# A nanobody against a Novosphingobium DUF4440 protein

## The starting design

The target was a DUF4440 domain-containing protein from Novosphingobium, possibly a single domain of it. All structures and binding changes described here were computed, not measured.

Target sequence: MNRIAQTPSLLALAIATLSSTALAAPRQTLRPTANPGGVIAAEIGFAALAQEKGQWTAFRTTAAKGAKMFAPQPVPVADYLKNRKDPPVAVKWQPHMVWSSCDGSIAVTRGAWQLPKAPKFTGGYFITVWQRQKDGGYKWVLDQGDDLAQPLAEPDGIDGVVADCPARDAQHDRRHDPRRDAKAAAPQVIADPLGAAANDGTLAWVTTVDTVGGRTFSLTLRKDGAMREVLHASVIAKSNAPSAG

Starting nanobody: QVQLQESGGGLVQAGGSLRLSCAASGSIFSIFAMGWYRQAPGKEREFVAGITSRGRTSYADSVKGRFTISRDNAKNTVYLQMNSLKPEDTAVYYCAVLGVTYKGRIPRNADFAIYWGQGTQVTVSS

A model of the two together, with the target as the first chain:
Amino acid sequence: MNRIAQTPSLLALAIATLSSTALAAPRQTLRPTANPGGVIAAEIGFAALAQEKGQWTAFRTTAAKGAKMFAPQPVPVADYLKNRKDPPVAVKWQPHMVWSSCDGSIAVTRGAWQLPKAPKFTGGYFITVWQRQKDGGYKWVLDQGDDLAQPLAEPDGIDGVVADCPARDAQHDRRHDPRRDAKAAAPQVIADPLGAAANDGTLAWVTTVDTVGGRTFSLTLRKDGAMREVLHASVIAKSNAPSAG
Amino acid sequence: QVQLQESGGGLVQAGGSLRLSCAASGSIFSIFAMGWYRQAPGKEREFVAGITSRGRTSYADSVKGRFTISRDNAKNTVYLQMNSLKPEDTAVYYCAVLGVTYKGRIPRNADFAIYWGQGTQVTVSS
């Protein structure tokens, strides 16, 4: 099943094309190199692979090195999935939203998952953190979600948000503003939980996990001159069931 | 993987009608926004019509009132009914998966398309 043989629009999309004639216009913003369509394609490919080859096989195949899941503390995917066999029925899922940094180095998807053919609704939401690879594709670094009592509402389409891009000052191109760079690119890696910021500082995520396994996820991105929280999720600790399956 | 195949193009006299179809593979067709674009020789590919997964539509000004986009999610098919055709409608017509909307709006720039069909020729003779 090959992709569309003629996909010329992806090749025609502007890589940052400014500069050669921008000598007279030094205050332009950087052009986004975000690729929300590519992130959605990665998420859909991940879901399709789970149906084709098995759920845990798809997770292993699409995870970045060092990717984490929760059990209930963060664990490397390689350790969590060691010796796990694919279940006979993979869950199904569909993305509803994508948020991307301006530079596309990190993106986050959220959507719905369901267990097919369950006698009663069994499903919930997911959040996936995607990291751009050297080849321009995406692999995920964090997967998390929770059960819901009711299905998420089906959206009218997959909606995307790209963080506002940084301004580019030609006079200061070789020297970045320390105040801005320190605030935008001040990632804090918390021992448990995890977090990261995009390379251009326009998007950051953090997750916290308490000692009993309750957790939060927070996503911020640059919009209208400030970093704004655009996604927050909480998972309540489960009192008696190990999540390690 | 989504594959798109257009059909229904051909030669028609001005004032006539054609109906284009675009069959899509894949079980997640129903969540995507879909679009039709066209490209005349020597011109850039331009937006014609778009439709959200729930059926809300958007049209280029040049075709509004003459063209109707619709979809059948059970058949994984999107349609373009083209009435009152003019010679200026002559182009290769492409089906596209648009995927991502912004604030619920269908993006018109072709660079937002995730997948493209192979195209079908529409020729309107005077």

Residues are numbered sequentially along each chain, not by an antibody scheme, and all mutations are in the binder.

The nanobody's CDR1 packed against target Ile44, Gln94 and Ile158, while CDR2 gathered around Asp156 in a target loop. CDR3 ran alongside target Ile158 to Gly160 and also touched a helix at Gly37 and Ile40. Each candidate carried one mutation and was compared with the baseline, the best design up to that point.

## Around the target's Asp156–Gly160 stretch

The first candidate carried p.Arg54Glu in CDR2. Arg54 packed on target Asp156 and hydrogen-bonded to it through the backbone. On this prediction, the mutation would make binding much weaker. No reliable pose emerged, but a carboxylate beside Asp156 would probably be repelled.

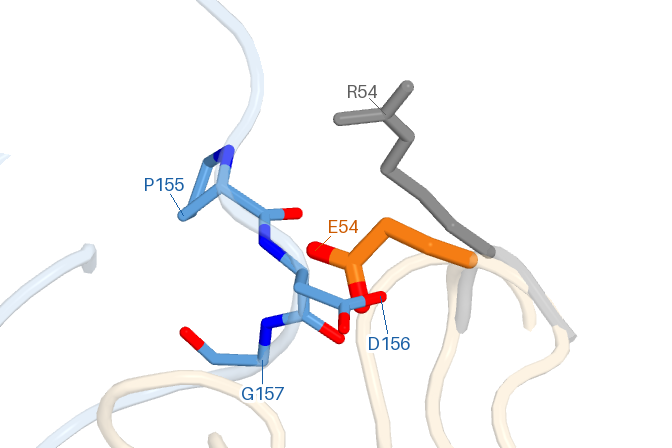
The p.Arg54Glu variant laid onto the baseline pose near target Pro155, Asp156 and Gly157, with the old side chain gray, the new one orange and target residues blue. In every panel, a dashed line is a polar contact in that particular model; some don't hold up in repeat predictions, and the text doesn't count them.

In CDR1, p.Phe32Asp replaced a ring that rested on target Ile44 and Ile158. Once it was made, the predicted interaction was severely undermined. The complex could not be modelled with confidence. Putting a small charged group against two isoleucines likely sacrificed hydrophobic packing and cost the aspartate its surrounding water.

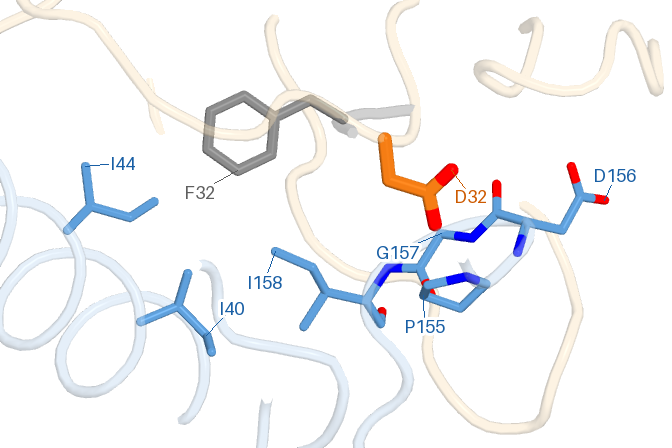
The p.Phe32Asp variant overlaid on the baseline pose, with target Ile40, Ile44 and Ile158.

Next came p.Gly104Ile in CDR3, where the glycine backbone hydrogen-bonded to target Asp159. The change hurt predicted binding badly and left the pose uncertain. Glycine permits backbone angles that other residues adopt poorly, and the loop may have depended on that freedom.

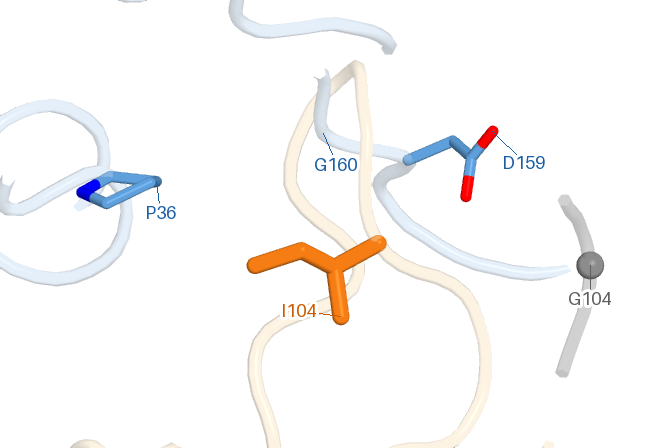
The p.Gly104Ile variant on the baseline pose, with target Pro36, Asp159 and Gly160.

The mutation p.Thr101Asp altered a CDR3 residue that paired backbone to backbone with target Ile158 and Gly160, and also hydrogen-bonded to Asp159 and the Ile158 backbone. Taken on its own, it appeared to disfavor modelled binding strongly. No dependable pose was found. Losing threonine's shape and hydroxyl may have upset the pairing, with repulsion from Asp159 a possible added cost.

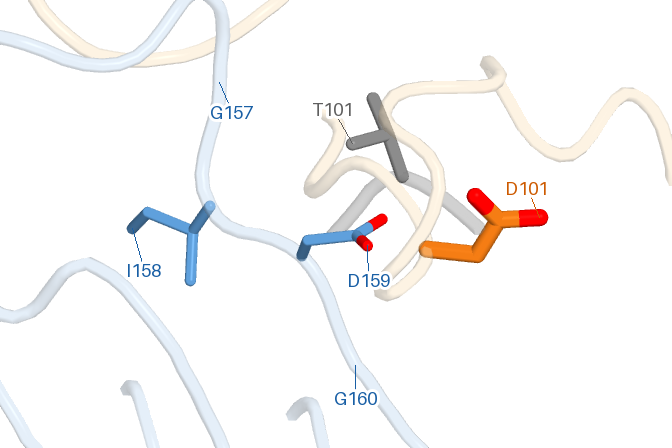
The p.Thr101Asp variant laid onto the baseline pose beside target Gly157 to Gly160.

## The rim and the hydrogen-bonding residues

The p.Ala110Phe candidate enlarged a CDR3 residue that had no steady contact with the target. Against the baseline, its predicted binding was judged worse. Its placement was uncertain, and the contacts did not explain the loss.

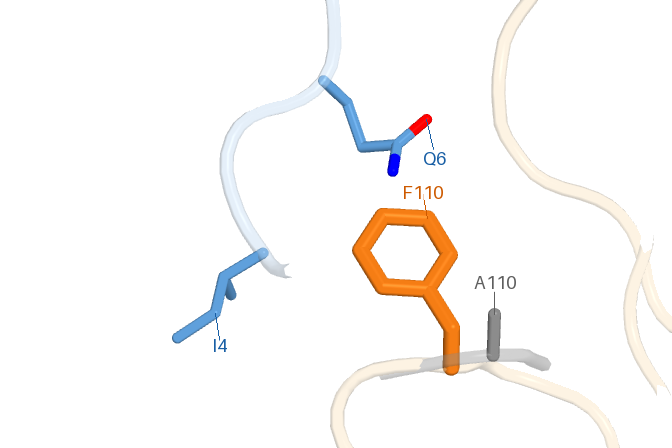
Close-up of p.Ala110Phe with target Ile4 and Gln6.

At the end of CDR3, p.Tyr115Asn replaced a tyrosine that only grazed target Ala41. This variant was predicted to bind less tightly than the baseline. It gave no trustworthy pose. With so little direct contact to lose, the ring may have mattered more as a support for the loop.

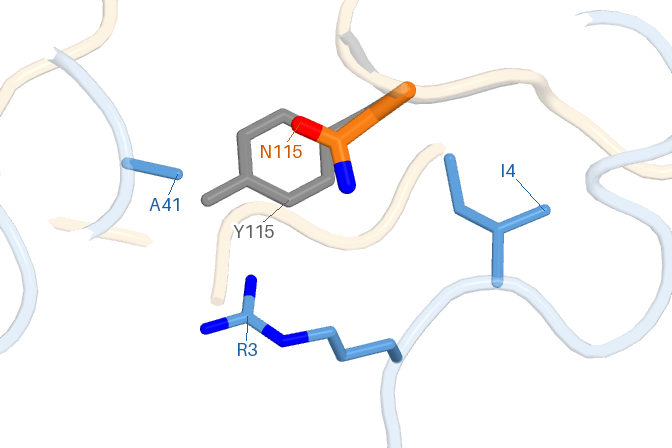
The p.Tyr115Asn variant overlaid on the baseline pose, with target Arg3, Ile4 and Ala41.

In CDR2, p.Arg56His changed the residue that formed a salt bridge with target Asp156. By the calculation, it would make binding weaker. The pose was unresolved, but histidine is shorter and mostly neutral, so it probably could not replace arginine's guanidinium group.

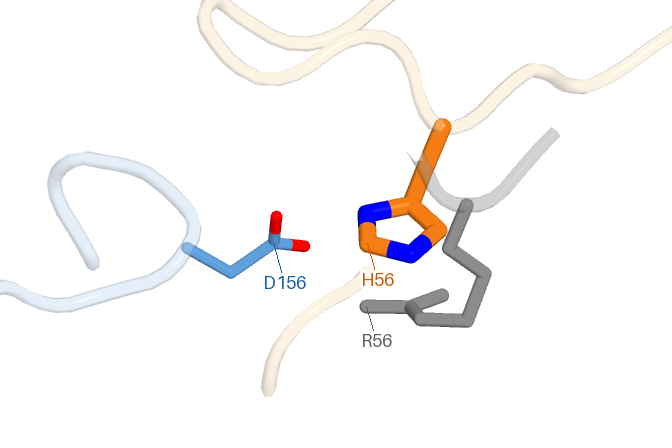
Close-up of p.Arg56His with target Asp156.

The p.Thr101Ser candidate returned to the threonine bonded to target Ile158, Asp159 and Gly160, keeping the hydroxyl and removing a methyl group. With this substitution, the modelled interaction was greatly weakened, and no confident placement remained. Together with the aspartate result, this suggested that threonine's branched shape helped hold the backbone extended for pairing.

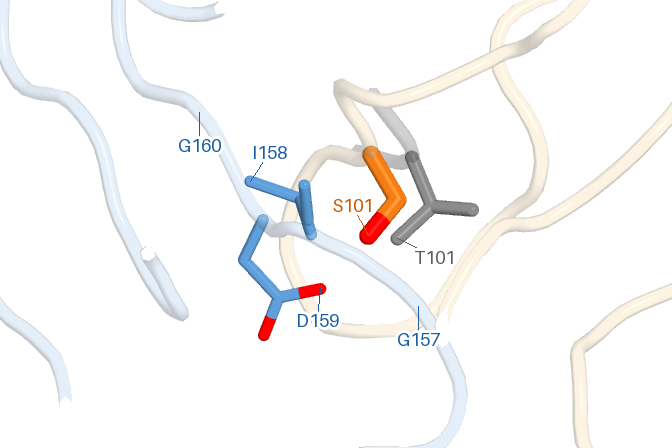
Close-up of p.Thr101Ser with target Gly157 to Gly160.

The mutation p.Ala113Arg put a long, positive side chain at a CDR3 position without lasting target contact. It hurt predicted binding heavily. No reliable pose was available to show why, though crowding near the target helix was one possibility.

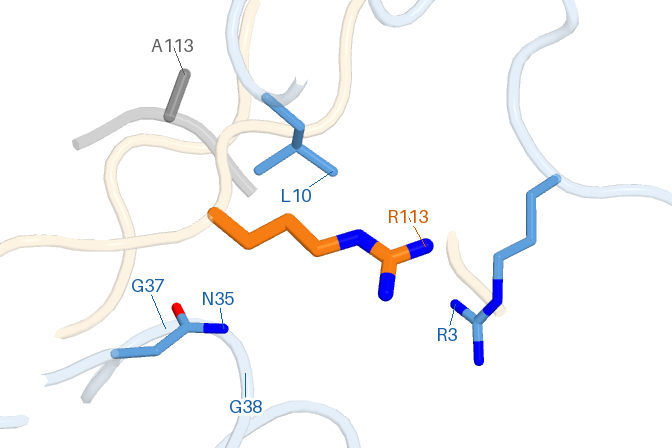
The p.Ala113Arg variant on the baseline pose, with target Arg3, Asn35, Gly37 and Gly38.

## CDR3 along the strand and helix

The next mutation was p.Tyr102Glu. Tyr102 packed on target Gly160 and made a backbone hydrogen bond to Asp159. Taken alone, the mutation appeared to favor computed binding strongly, and it became the baseline.

Glu102 kept the backbone bond and gave up the packing. Binder Phe32 gained contact with target Ile40, and binder Val100 with target Pro36. Binder Ser53 exchanged a bond to the backbone of target Asp156 for one made through its own backbone. Since glutamate added no contact itself, removing the bulky ring may have let the binder settle better against the helix.

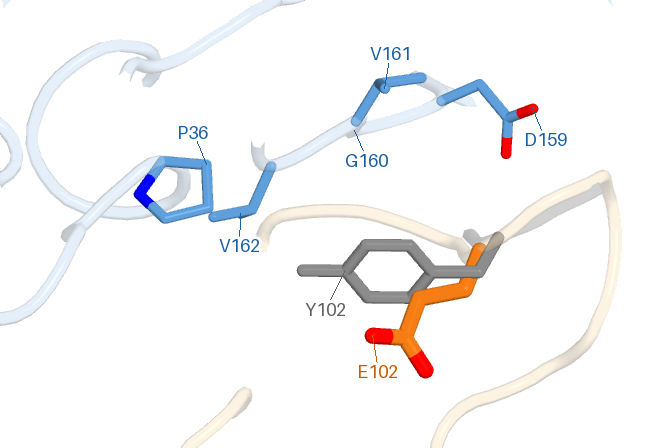
Close-up of p.Tyr102Glu with target Pro36 and Asp159 to Val162.

On that baseline, p.Gly104Ser gave a small polar side chain to the glycine bonded to target Asp159. Its predicted binding was judged far worse. Ser104 kept the backbone bond and added another hydrogen bond to Asp159, while binder Ile31 picked up target Gln94. Binder Lys103 also moved away from the like charge of target Lys223, but Phe32 lost target Ile40. As both serine and isoleucine fared badly, the loop probably needed glycine's flexibility or lack of bulk.

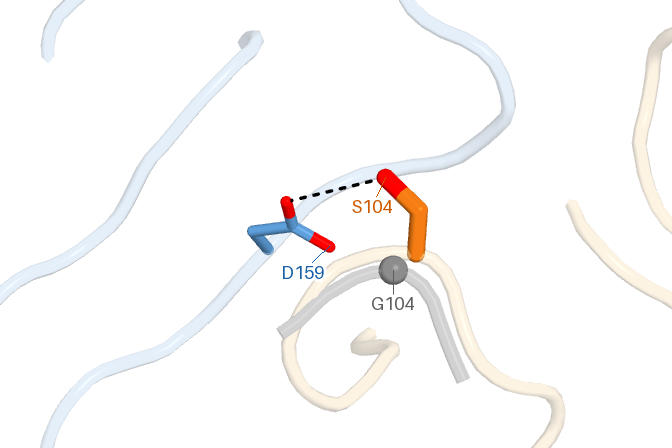
Close-up of p.Gly104Ser with target Asp159.

The p.Ile114Leu candidate moved the branch point of a side chain resting on target Gly37. It was expected to bind far less tightly than the baseline. Leu114 touched both Gly37 and Ala41, and binder Lys103 again drew away from target Lys223. These contacts did not account for the loss, though isoleucine's shape may have better suited the loop.

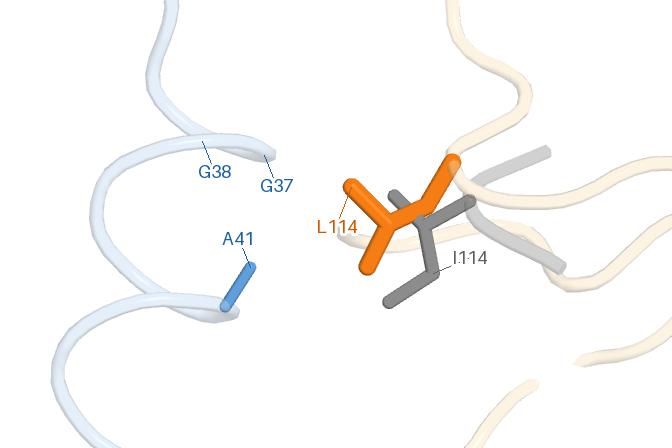
Close-up of p.Ile114Leu with target Gly37, Gly38 and Ala41.

## Facing the target's Asp156 and Ala41

In CDR2, p.Thr52Tyr enlarged a residue that both packed on and hydrogen-bonded to target Asp156. On this prediction, binding would be much weaker. No convincing pose was obtained. Tyrosine holds its hydroxyl far from the backbone, and its ring likely did not fit where threonine had.

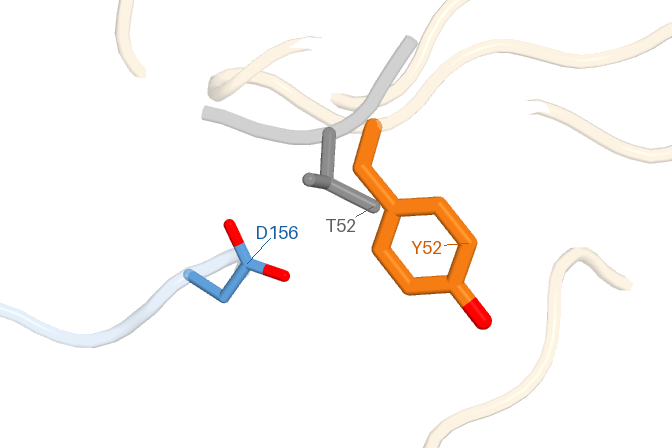
Close-up of p.Thr52Tyr with target Asp156.

The mutation p.Tyr115Lys revisited the tyrosine that brushed target Ala41. Once it was made, the computed interaction was sharply undermined and the pose became uncertain. Neither lysine nor asparagine had stood in for the ring, which fitted a structural role without establishing one.

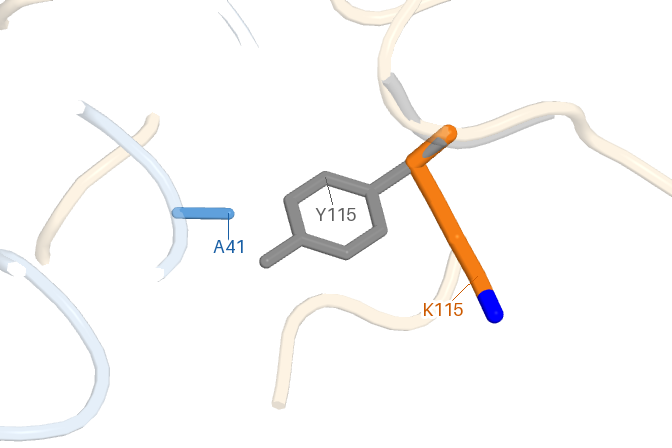
The p.Tyr115Lys variant laid onto the baseline pose near target Ala41.

With p.Arg56Lys, the salt-bridge partner of target Asp156 changed shape but stayed positive. The change hurt predicted binding greatly. Lys56 scarcely reached Asp156, and binder Ser53 lost hydrogen bonds to target Pro155 and Asp156, although the Lys103 charge pairing with target Lys223 also disappeared. Read alongside histidine, this suggested that the site needed arginine's reach and hydrogen-bonding geometry as well as its charge.

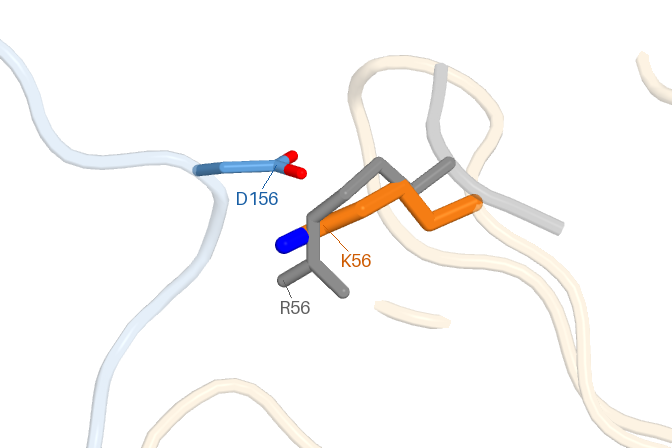
Close-up of p.Arg56Lys with target Asp156.

## CDR1 and CDR2 against the helix and loop

In CDR1, p.Ile28Val trimmed one carbon from a residue that by then packed on target Ile44. On its own, it appeared to favor predicted binding, and it joined p.Tyr102Glu in the baseline. Val28 kept the Ile44 contact, and binder Ile31 gained packing on target Gln94. The smaller side chain may have let CDR1 seat more comfortably.

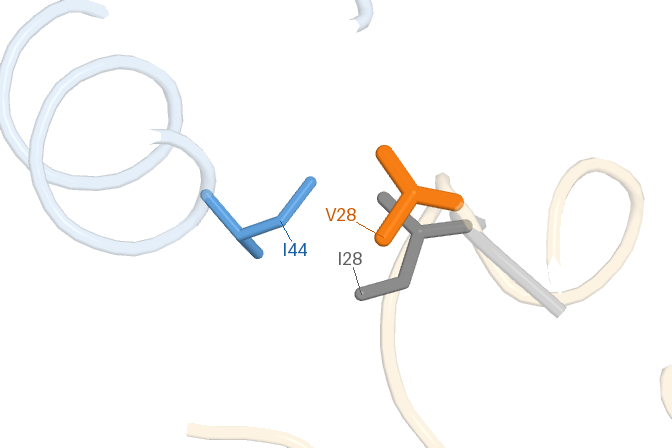
Close-up of p.Ile28Val with target Ile44.

In CDR2, p.Ser53Pro replaced a serine that hydrogen-bonded to target Asp156 and to the backbones of Pro155 and Gly157. Its modelled binding was judged better than the baseline's, and it was carried forward. Pro53 packed on Asp156 and Gly157 without those bonds, and binder Arg54 lost its packing on target Glu154. Proline may have compensated by stiffening CDR2 in a shape that matched the target loop.

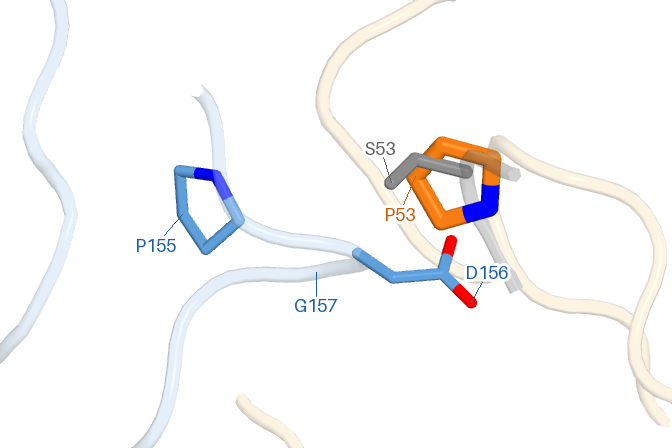
Close-up of p.Ser53Pro with target Pro155, Asp156 and Gly157.

## The resulting interface

The best design combined p.Ile28Val, p.Ser53Pro and p.Tyr102Glu. It was predicted to bind far better than the starting nanobody, with a confidently modelled interface.

Final nanobody: QVQLQESGGGLVQAGGSLRLSCAASGSVFSIFAMGWYRQAPGKEREFVAGITPRGRTSYADSVKGRFTISRDNAKNTVYLQMNSLKPEDTAVYYCAVLGVTEKGRIPRNADFAIYWGQGTQVTVSS

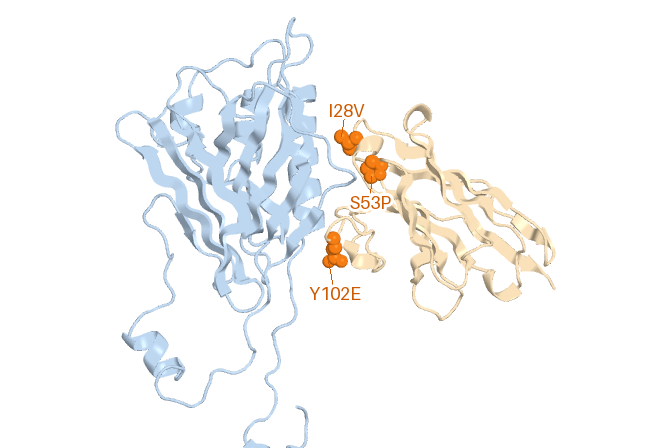
The whole final complex, with the target pale blue, the binder pale orange and side chains that differ from the start as orange spheres.

The predictions favored a binder that surrounded target Asp156 with a small hydrogen-bonding Thr52, a rigid Pro53, Arg54 and a salt-bridging Arg56. Along target Ile158 to Gly160, they favored branched Thr101 for backbone pairing, glycine at 104, and glutamate over tyrosine at 102. Hydrophobic side chains supplied the rest: binder Phe32 against target Ile40, Ile44 and Ile158, compact Val28 against Ile44, and Ile114 against Gly37.

They argued against acids at binder positions 32, 54 and 101, bulk at 52, 110 and 113, and replacing the ring at 115 with a polar chain. Even conservative swaps at 56, 101 and 114 were costly in the models, so this target appeared to reward exact side-chain shape more than additional contacts.